# Mutating a minibinder against a bacterial nucleotidyltransferase domain

The target is a bacterial polymerase beta nucleotidyltransferase domain-containing protein, or possibly one domain of it. The site is a mostly helical stretch near its C-terminus, where nonpolar side chains lie among charged ones.

Target sequence: MINKIAEYFAAKQEVVAVYLFGSRARGQEKKLSDVDLGILLERNVLSAQNDLRTTYLVELARILRKDLHIVIMNGAGEGILAQVFKHGKCIFQRDPRTLARFKTASYSMIADFGYLRAMMEEAMVSRILGGAE

Starting minibinder: SENKKKLLEILIRVYDAAERDEINEDVLYDFLDELMELKDDPELGDFIPKFKRLVENYGESLIDFIRNFRLQ

In silico complex, binder last:
């Protein structure tokens, strides 16, 4: 299955990298589990990302005969990107330098959201306790 | 510190705006402007420049993050 996915995307010049994530990446899949894929695209095709995602979904569903979930990583939020990079597997890459830059930016964003979460938690705790002050 | 208390009070209002379904990019920039008026204080750390980056570069993700925020 992984080899079929990698072969499919090797023909797609706009694709920088592909990650398998979710339960299949962690070895926790069931027979009917969805295949979760993260796709990193070249910047110059981002205006077409929704059309590309649909095309990949239709074509890969025919090849794999499984339910698919495809996320375009270029605009994904911190939660999805944390799942992809912490537990996912890179199963195809075309441009290691672009992937490395995206990964570095993603970790920075994830850390910034982590700091925001901590401060919002402190604020909410302060409101609960600040009723006593 | 007083600046830290003001920061936390602004964040409480951010949370409350999201609970009322009143958060959007314009509102985020208004909160950022309030934060930018706080004086430098070691207790604030790098929060304000980090929040600025989130607003400017990840506005939609930030709105979703705030809407889904829950105290654990």
């Amino acid at each position: 299955m992984i080899n079929k996915i990698a072969e499919y995307f090797a023909a797609k010049q706009e694709v920088v990298a592909v990650y398998l994530f979710g339960s299949r990446a962690r070895g926790q899949e069931k027979k009917l589990s969805d295949v979760d894929l993260g796709i990193l695209l070249e910047r110059n095709v981002l205006s077409a990302q929704n059309d590309l995602r649909t095309t990949y979904l239709v074509e890969l569903a025919r090849i794999l005969r499984k339910d698919l979930h495809i996320v375009i990583m270029n605009g994904a939020g911190e939660g999805i990107l944390a799942q992809v990079f912490k537990h996912g597997k890179c199963i195809f890459q075309r441009d290691p330098r672009t992937l490395a830059r995206f990964k570095t930016a993603s970790y920075s964003m994830i850390a910034d959201f982590g700091y925001l979460r901590a401060m919002m938690e402190e604020a909410m705790v302060s409101r609960i306790l600040g009723g006593a002050e | 510190s007083e600046n830290k208390k003001k920061l936390l009070e602004i964040l409480i209002r951010v949370y409350d705006a999201a609970e009322r379904d009143e958060i959007n990019e314009d509102v985020l920039y208004d909160f950022l402007d309030e934060l930018m008026e706080l004086k430098d204080d070691p207790e604030l750390g790098d929060f304000i420049p980090k929040f600025k980056r989130l607003v400017e570069n990840y506005g939609e993700s930030l709105i979703d993050f705030i809407r889904n925020f829950r105290l654990q």

No experiment stands behind the structures or binding outcomes described here; all are predictions. Each mutant is built on the working design, the best so far, and compared with it. Mutations are always in the 72-residue binder, and every residue numbered above 72 belongs to the target.

## F47L + K50G + F65Q

The binder's F47 rests on the target's Y115, L116 and M119. K50 touches Y115 and forms a salt bridge with D112, while F65 covers F113, L116 and R117. After F47L + K50G + F65Q, how well does the binder bind?

Result: Probably far less well, and no reliable bound structure emerges. Losing aromatic surface and a charge pair could explain this, as could glycine loosening helix 3.

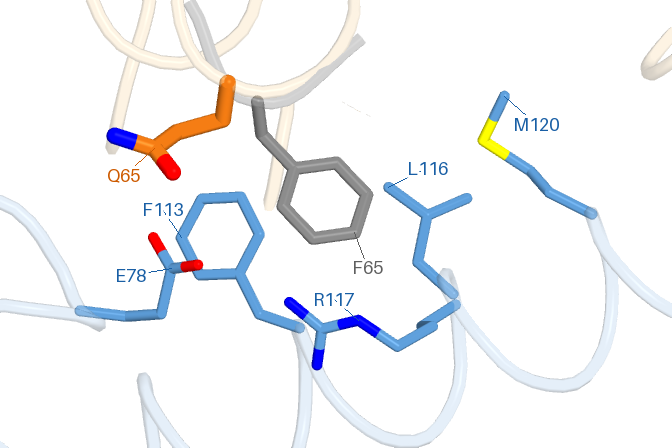
F65Q laid onto the earlier pose, with the old side chain gray, the new one orange and target residues, including F113, L116 and R117, blue. Here and below, any dashes link polar atoms that lie close in one sampled model; only those that persist from model to model count as bonds in the text.

## Y58Q + L62Y + F65Y

Y58 lies against M109, L62 against F113, and F65 across F113, L116 and R117. What affinity change is expected from Y58Q + L62Y + F65Y?

Result: A large predicted decrease, with the binder's placement uncertain. The new tyrosines may crowd the area around F113 or bury unpaired hydroxyls, but no single mutation can be blamed.

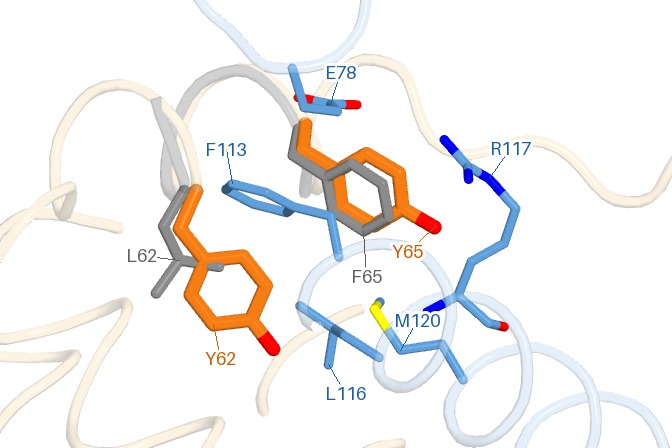
F65Y and L62Y laid onto the earlier pose, near target F113, L116 and R117.

## E37K

E37, on helix 2, has no lasting contact with the target. Does E37K make the binder stick better?

Result: No, predicted binding stays roughly where it was, and the mutation is not kept. Lysine does not engage the target either, which probably explains why the charge reversal matters little.

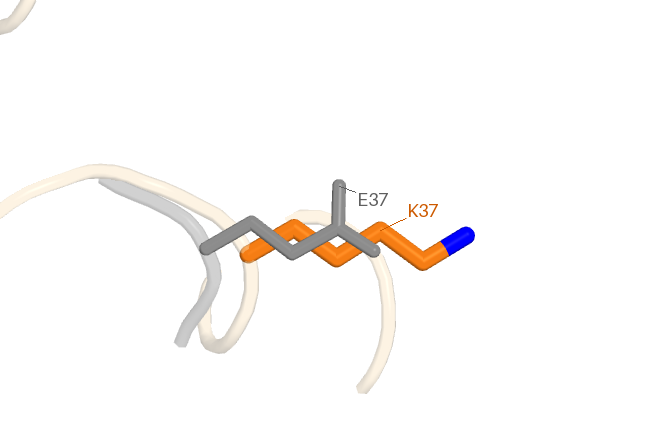
E37K, with no target residue close enough to draw.

## L54R

L54, on helix 3, nestles against D112, F113 and L116. Does the L54R mutant bind more tightly than the working design?

Result: No; predicted binding is far weaker, and the binder cannot be placed with confidence. Although D112 offers an opposite charge, F113 and L116 probably need a nonpolar neighbor, and burying arginine is costly.

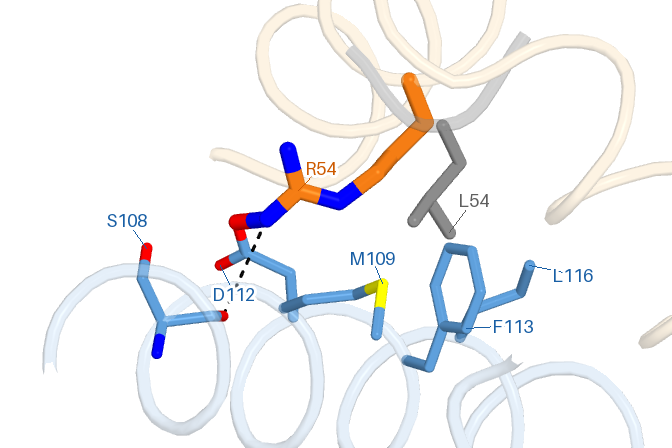
L54R beside target D112, F113 and L116.

## L8M

L8, on helix 1, touches E122 and A123. Is L8M enhancing, neutral or detrimental for affinity?

Result: Neutral in the prediction, so leucine stays. Methionine retains those contacts and reaches M119, while the binder's K4 loses touch with M119. The gain and loss may cancel.

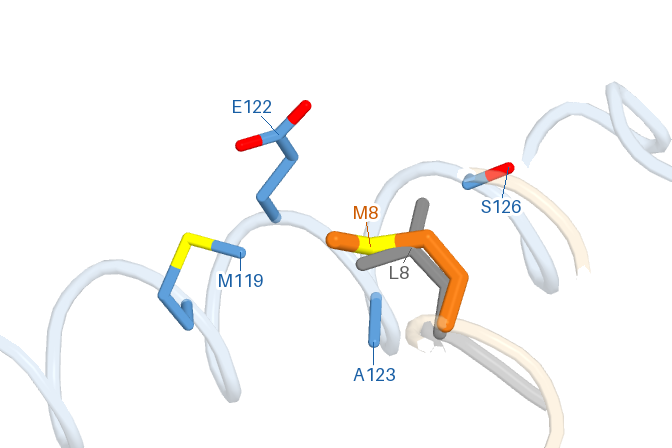
L8M beside target M119, E122, A123 and S126.

## F47L + F51I + F69R

F47 meets Y115, L116 and M119, and F51 meets L116. F69, in the final loop, covers M120, E121 and M124. Does F47L + F51I + F69R strengthen or weaken the complex?

Result: It greatly weakens the modelled complex. I51 still touches L116, but L47 keeps only M119. R69 forms a salt bridge with E121, yet leaves the methionines and lies against the like-charged R117. The new bridge apparently cannot repay the lost nonpolar contact and possible repulsion.

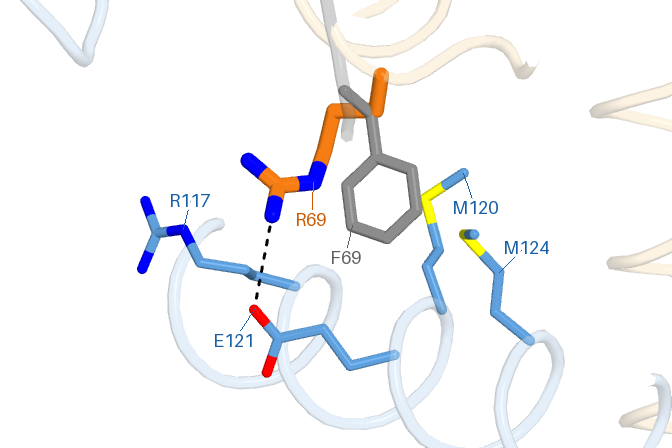
F69R among target R117, M120, E121 and M124.

## L44M + D46V + Y58L

L44 and D46 only graze Y115, while Y58 leans on M109 from a loop. After L44M + D46V + Y58L, how well does the binder bind?

Result: Probably about as well as before, and the working design stands. M44 has no stable contact, V46 settles against Y115, L58 still meets M109, and the binder's Y15 reaches M120. These edge positions seem tolerant, though opposing effects could be hidden.

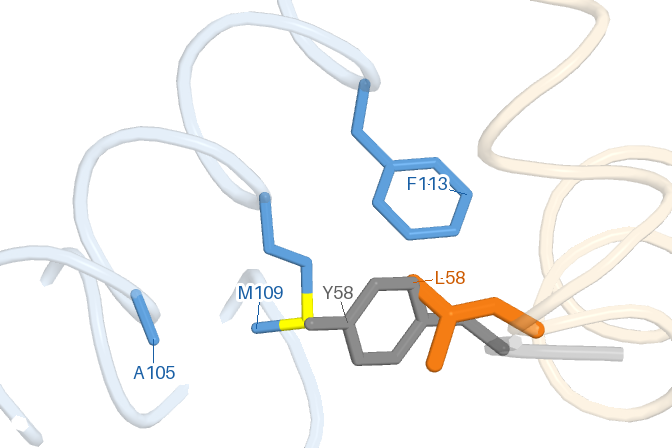
Y58L near target A105, M109 and F113.

## R53Y

R53, on helix 3, forms a salt bridge with D112. What is the expected affinity change for R53Y?

Result: A predicted decrease. Tyrosine merely brushes D112, and the binder's K50 also loses its bridge to that residue, although L8 gains contact with M119. Depriving D112 of its positive partners is the likely cost.

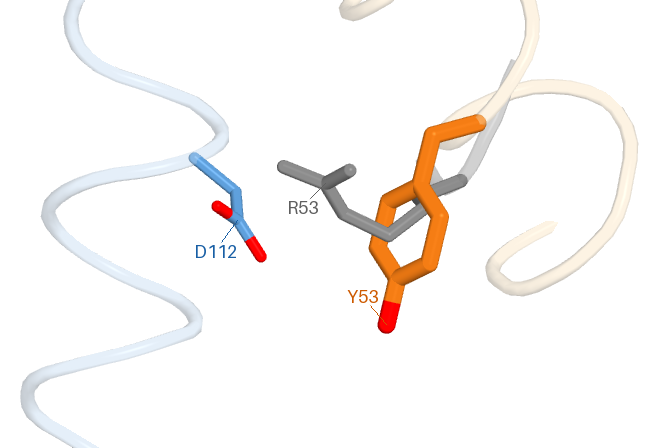
R53Y beside target D112.

## D16S + Y58M + I66N

D16 forms a salt bridge with R127, Y58 touches M109, and I66 touches M120. Does D16S + Y58M + I66N help the binder stick?

Result: No, it makes predicted binding worse, and the binder sits differently. M58 now meets D112, F113 and L116, while S16 and N66 hold no lasting contacts. The lost bridge and lost cover for M120 may both matter, though the shift blurs the explanation.

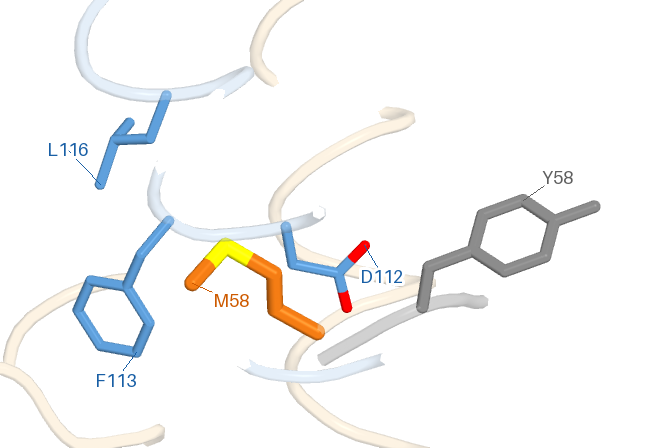
Y58M near target D112, F113 and L116, with the old binder laid onto the new pose.

## L8F + D16K + F65M

L8 contacts E122 and A123, D16 pairs with R127, and F65 spans F113, L116 and R117. Does the L8F + D16K + F65M mutant bind more tightly?

Result: No; computed binding is weaker. F8 adds M119 and S126, but K16 puts a positive charge near R127 and M65 retains only F113. The binder's F69 trades M124 for R117, and K4 leaves M119. Repulsion and the missing ring at 65 plausibly outweigh anything F8 adds.

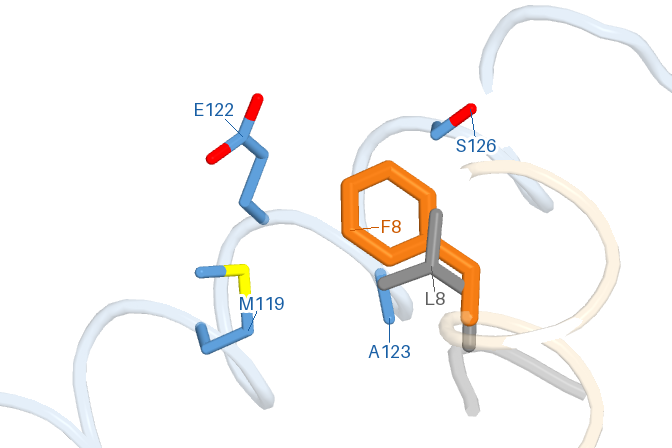
L8F beside target M119, E122, A123 and S126.

## I12E + F51M + F65G

I12 sits against A123 and R127, F51 against L116, and F65 against F113, L116 and R117. Is I12E + F51M + F65G enhancing, neutral or detrimental?

Result: Strongly detrimental in the prediction, with no dependable bound arrangement. Glycine removes a large side chain and may destabilize helix 4, and glutamate may suit A123 poorly, but the effects cannot be separated.

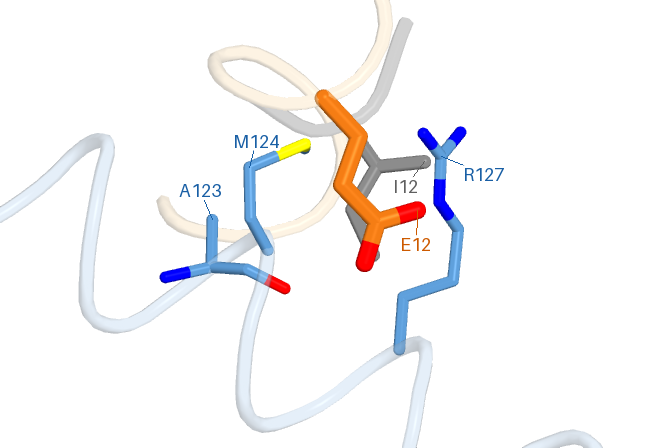
I12E beside target A123, M124 and R127.

## L62E

L62, on helix 4, lies against F113. Does L62E strengthen or weaken the complex?

Result: It is predicted to weaken it severely, leaving the binding geometry unresolved. A carboxylate beside this aromatic ring would probably shed water without gaining a compensating partner.

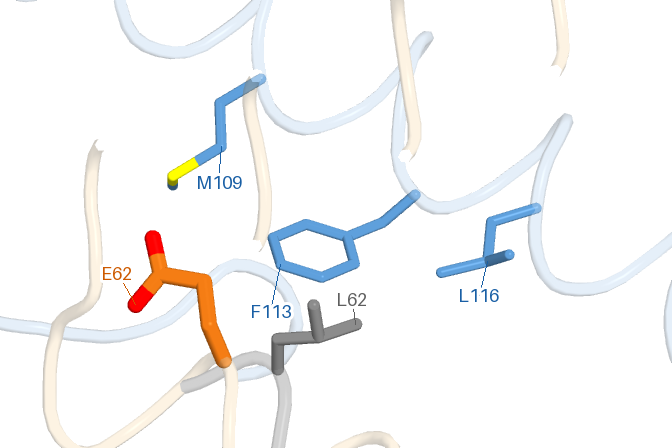
L62E near target M109, F113 and L116.

## K50R

K50, on helix 3, lies along D112 and Y115 and forms a salt bridge with D112. After K50R, how well does the binder bind?

Result: Probably better, and K50R joins the working design. Arginine keeps the same partners, and the binder's L8 gains contact with M119. Arginine's broad, flat charged group may suit the carboxylate and tyrosine ring better, though the contacts alone do not establish that.

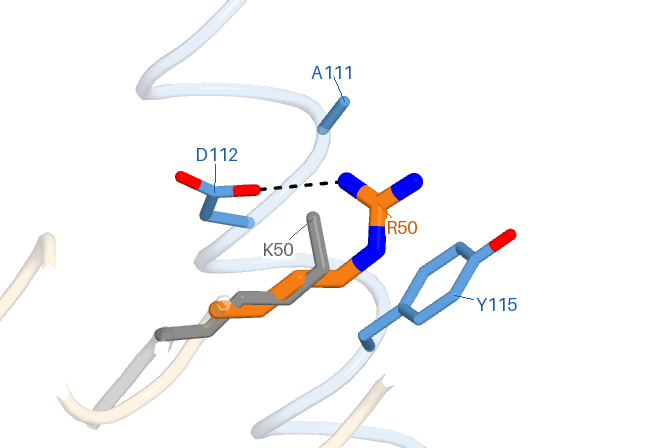
K50R beside target A111, D112 and Y115.

## I12L

In the new working design, I12 touches A123, M124 and R127. What affinity change is expected from I12L?

Result: None to speak of is predicted, so the working design is unchanged. Leucine meets the same residues, and its matching size and nonpolar character probably make it an even exchange.

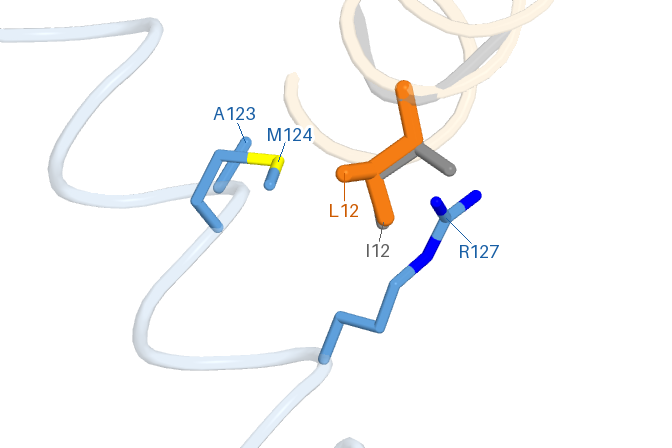
I12L beside target A123, M124 and R127.

## F47V + Y58F + F69N

F47 now contacts L116 and M119, Y58 contacts M109, and F69 covers M120, E121 and M124. Does F47V + Y58F + F69N make the binder stick better?

Result: No, predicted binding is much worse. V47 touches Y115 and M119 but not L116, F58 keeps M109, and N69 exchanges its former contacts for a hydrogen bond to R117. Elsewhere, L8 loses M119, I12 loses M124 and F65 loses E78. Thinner coverage of the target's nonpolar surface is the likely cause.

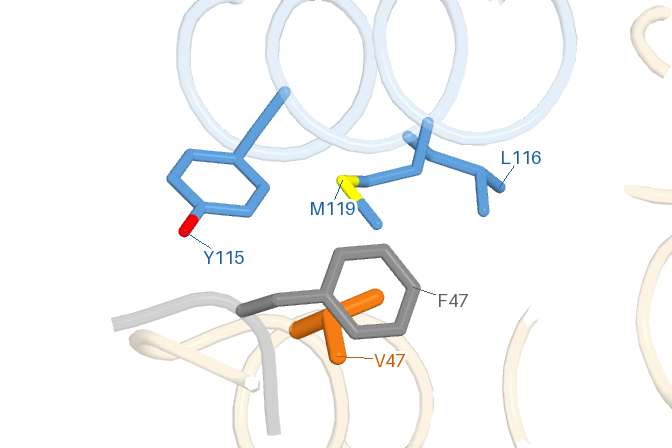
F47V beside target Y115, L116 and M119.

## L11R

L11, on helix 1, sits against M119 and M120. Does the L11R mutant bind more tightly than the working design?

Result: No; binding is expected to be far weaker, and no trustworthy complex emerges. As at position 54, arginine probably brings a bulky charge into a nonpolar part of the interface.

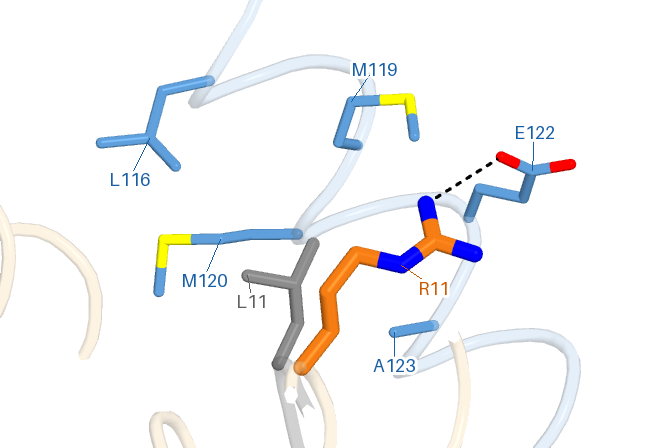
L11R near target L116, M119, M120 and A123.

## I12L + S61Q + I66F

I12 contacts A123, M124 and R127. On helix 4, S61 only skims F113, and I66 now only skims M120. Is I12L + S61Q + I66F enhancing, neutral or detrimental?

Result: Enhancing in the prediction, and all three mutations are carried forward. L12 keeps the same partners. Q61 lies against F113 and hydrogen-bonds to the backbone of G75, while F66 reaches L116 and M120. The binder's F65 trades E78 for M120. Since I12L alone changes little, the gain probably involves the longer reach at 61, 66 or both.

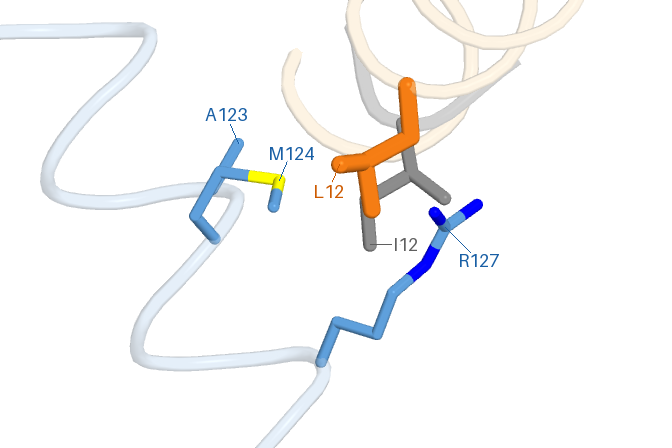
I12L with target A123, M124 and R127.

## F47V + R50Y + Q61L

F47 touches Y115, L116 and M119. R50 pairs with D112 and lies along Y115, and Q61 engages G75 and F113. Does F47V + R50Y + Q61L strengthen or weaken the complex?

Result: It weakens the modelled complex. V47 keeps only Y115, and L61 makes just glancing contacts. Y50 touches Y115 and L116 and hydrogen-bonds to the backbone of D112 and L116. The binder's Y58 gains contact with F113 and a hydrogen bond to D112, but neither position 50 nor R53 now forms a salt bridge there. The new contacts apparently fall short of replacing the old.

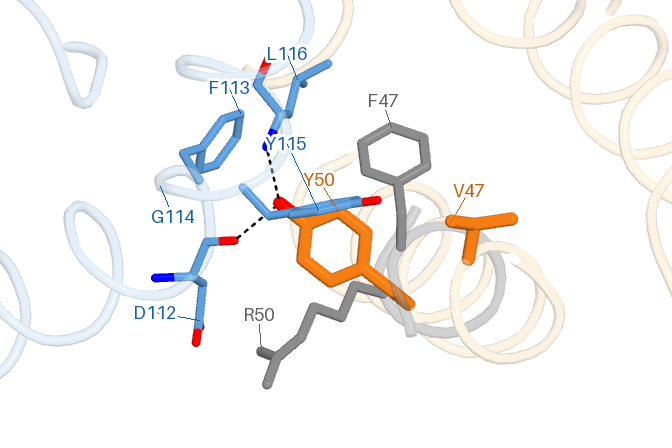
R50Y and F47V near target D112, Y115 and L116, with the old binder laid onto the new pose.

## L28A

L28, on helix 2, makes no sustained contact with the target. After L28A, how well does the binder bind?

Result: Probably far less well. Alanine also stays clear of the target, yet Y15 loses M120, F47 loses M119 and Q61 loses its bond to G75, while V14 gains M120 and F65 gains E78. L28 may support the binder's own core and so hold the contacting helices in position.

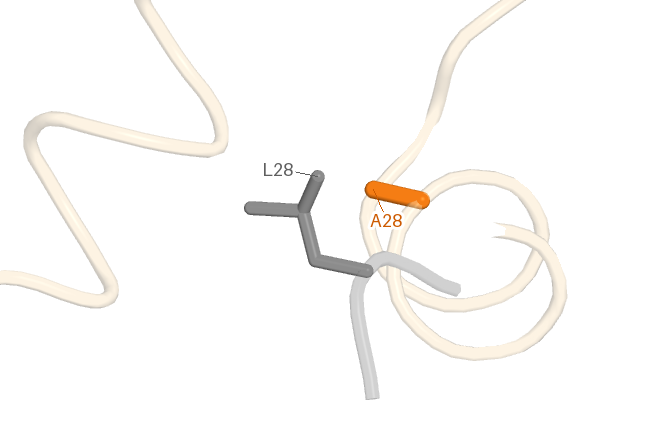
L28A, with no target residue near enough to draw.

## What does this target want from a binder?

The best design overall carries I12L + K50R + S61Q + I66F and is predicted to bind far better than the starting design.

Final sequence: SENKKKLLEILLRVYDAAERDEINEDVLYDFLDELMELKDDPELGDFIPRFKRLVENYGEQLIDFFRNFRLQ

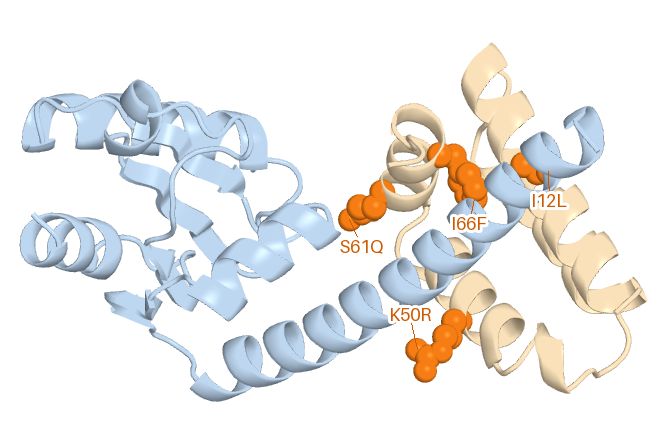
The final complex, with the target pale blue, the binder pale orange and the side chains that differ from the start as orange spheres.

The predictions favor nonpolar cover over the target's F113, L116, M119, M120 and M124. The clearest evidence comes from the binder's L11, L54 and L62, where a single charged replacement is very damaging. Phenylalanines at 47, 51, 65, 66 and 69 extend that cover, although their support comes only from combined mutations.

Around this surface, the predictions favor complementary polar groups: arginines at 50 and 53 for the target's D112 and, less certainly, aspartate at 16 for R127 and glutamine at 61 for the G75 backbone. There is some freedom for nonpolar exchanges at 8, 12 and 58, and position 37 accepts a charge reversal.

They argue against burying charge, trading broad nonpolar contact for an isolated polar bond, removing the positive partners of D112, or placing positive groups beside R117 or R127. They also favor keeping leucine at 28, where the side chain appears to serve the interface by supporting the binder's fold.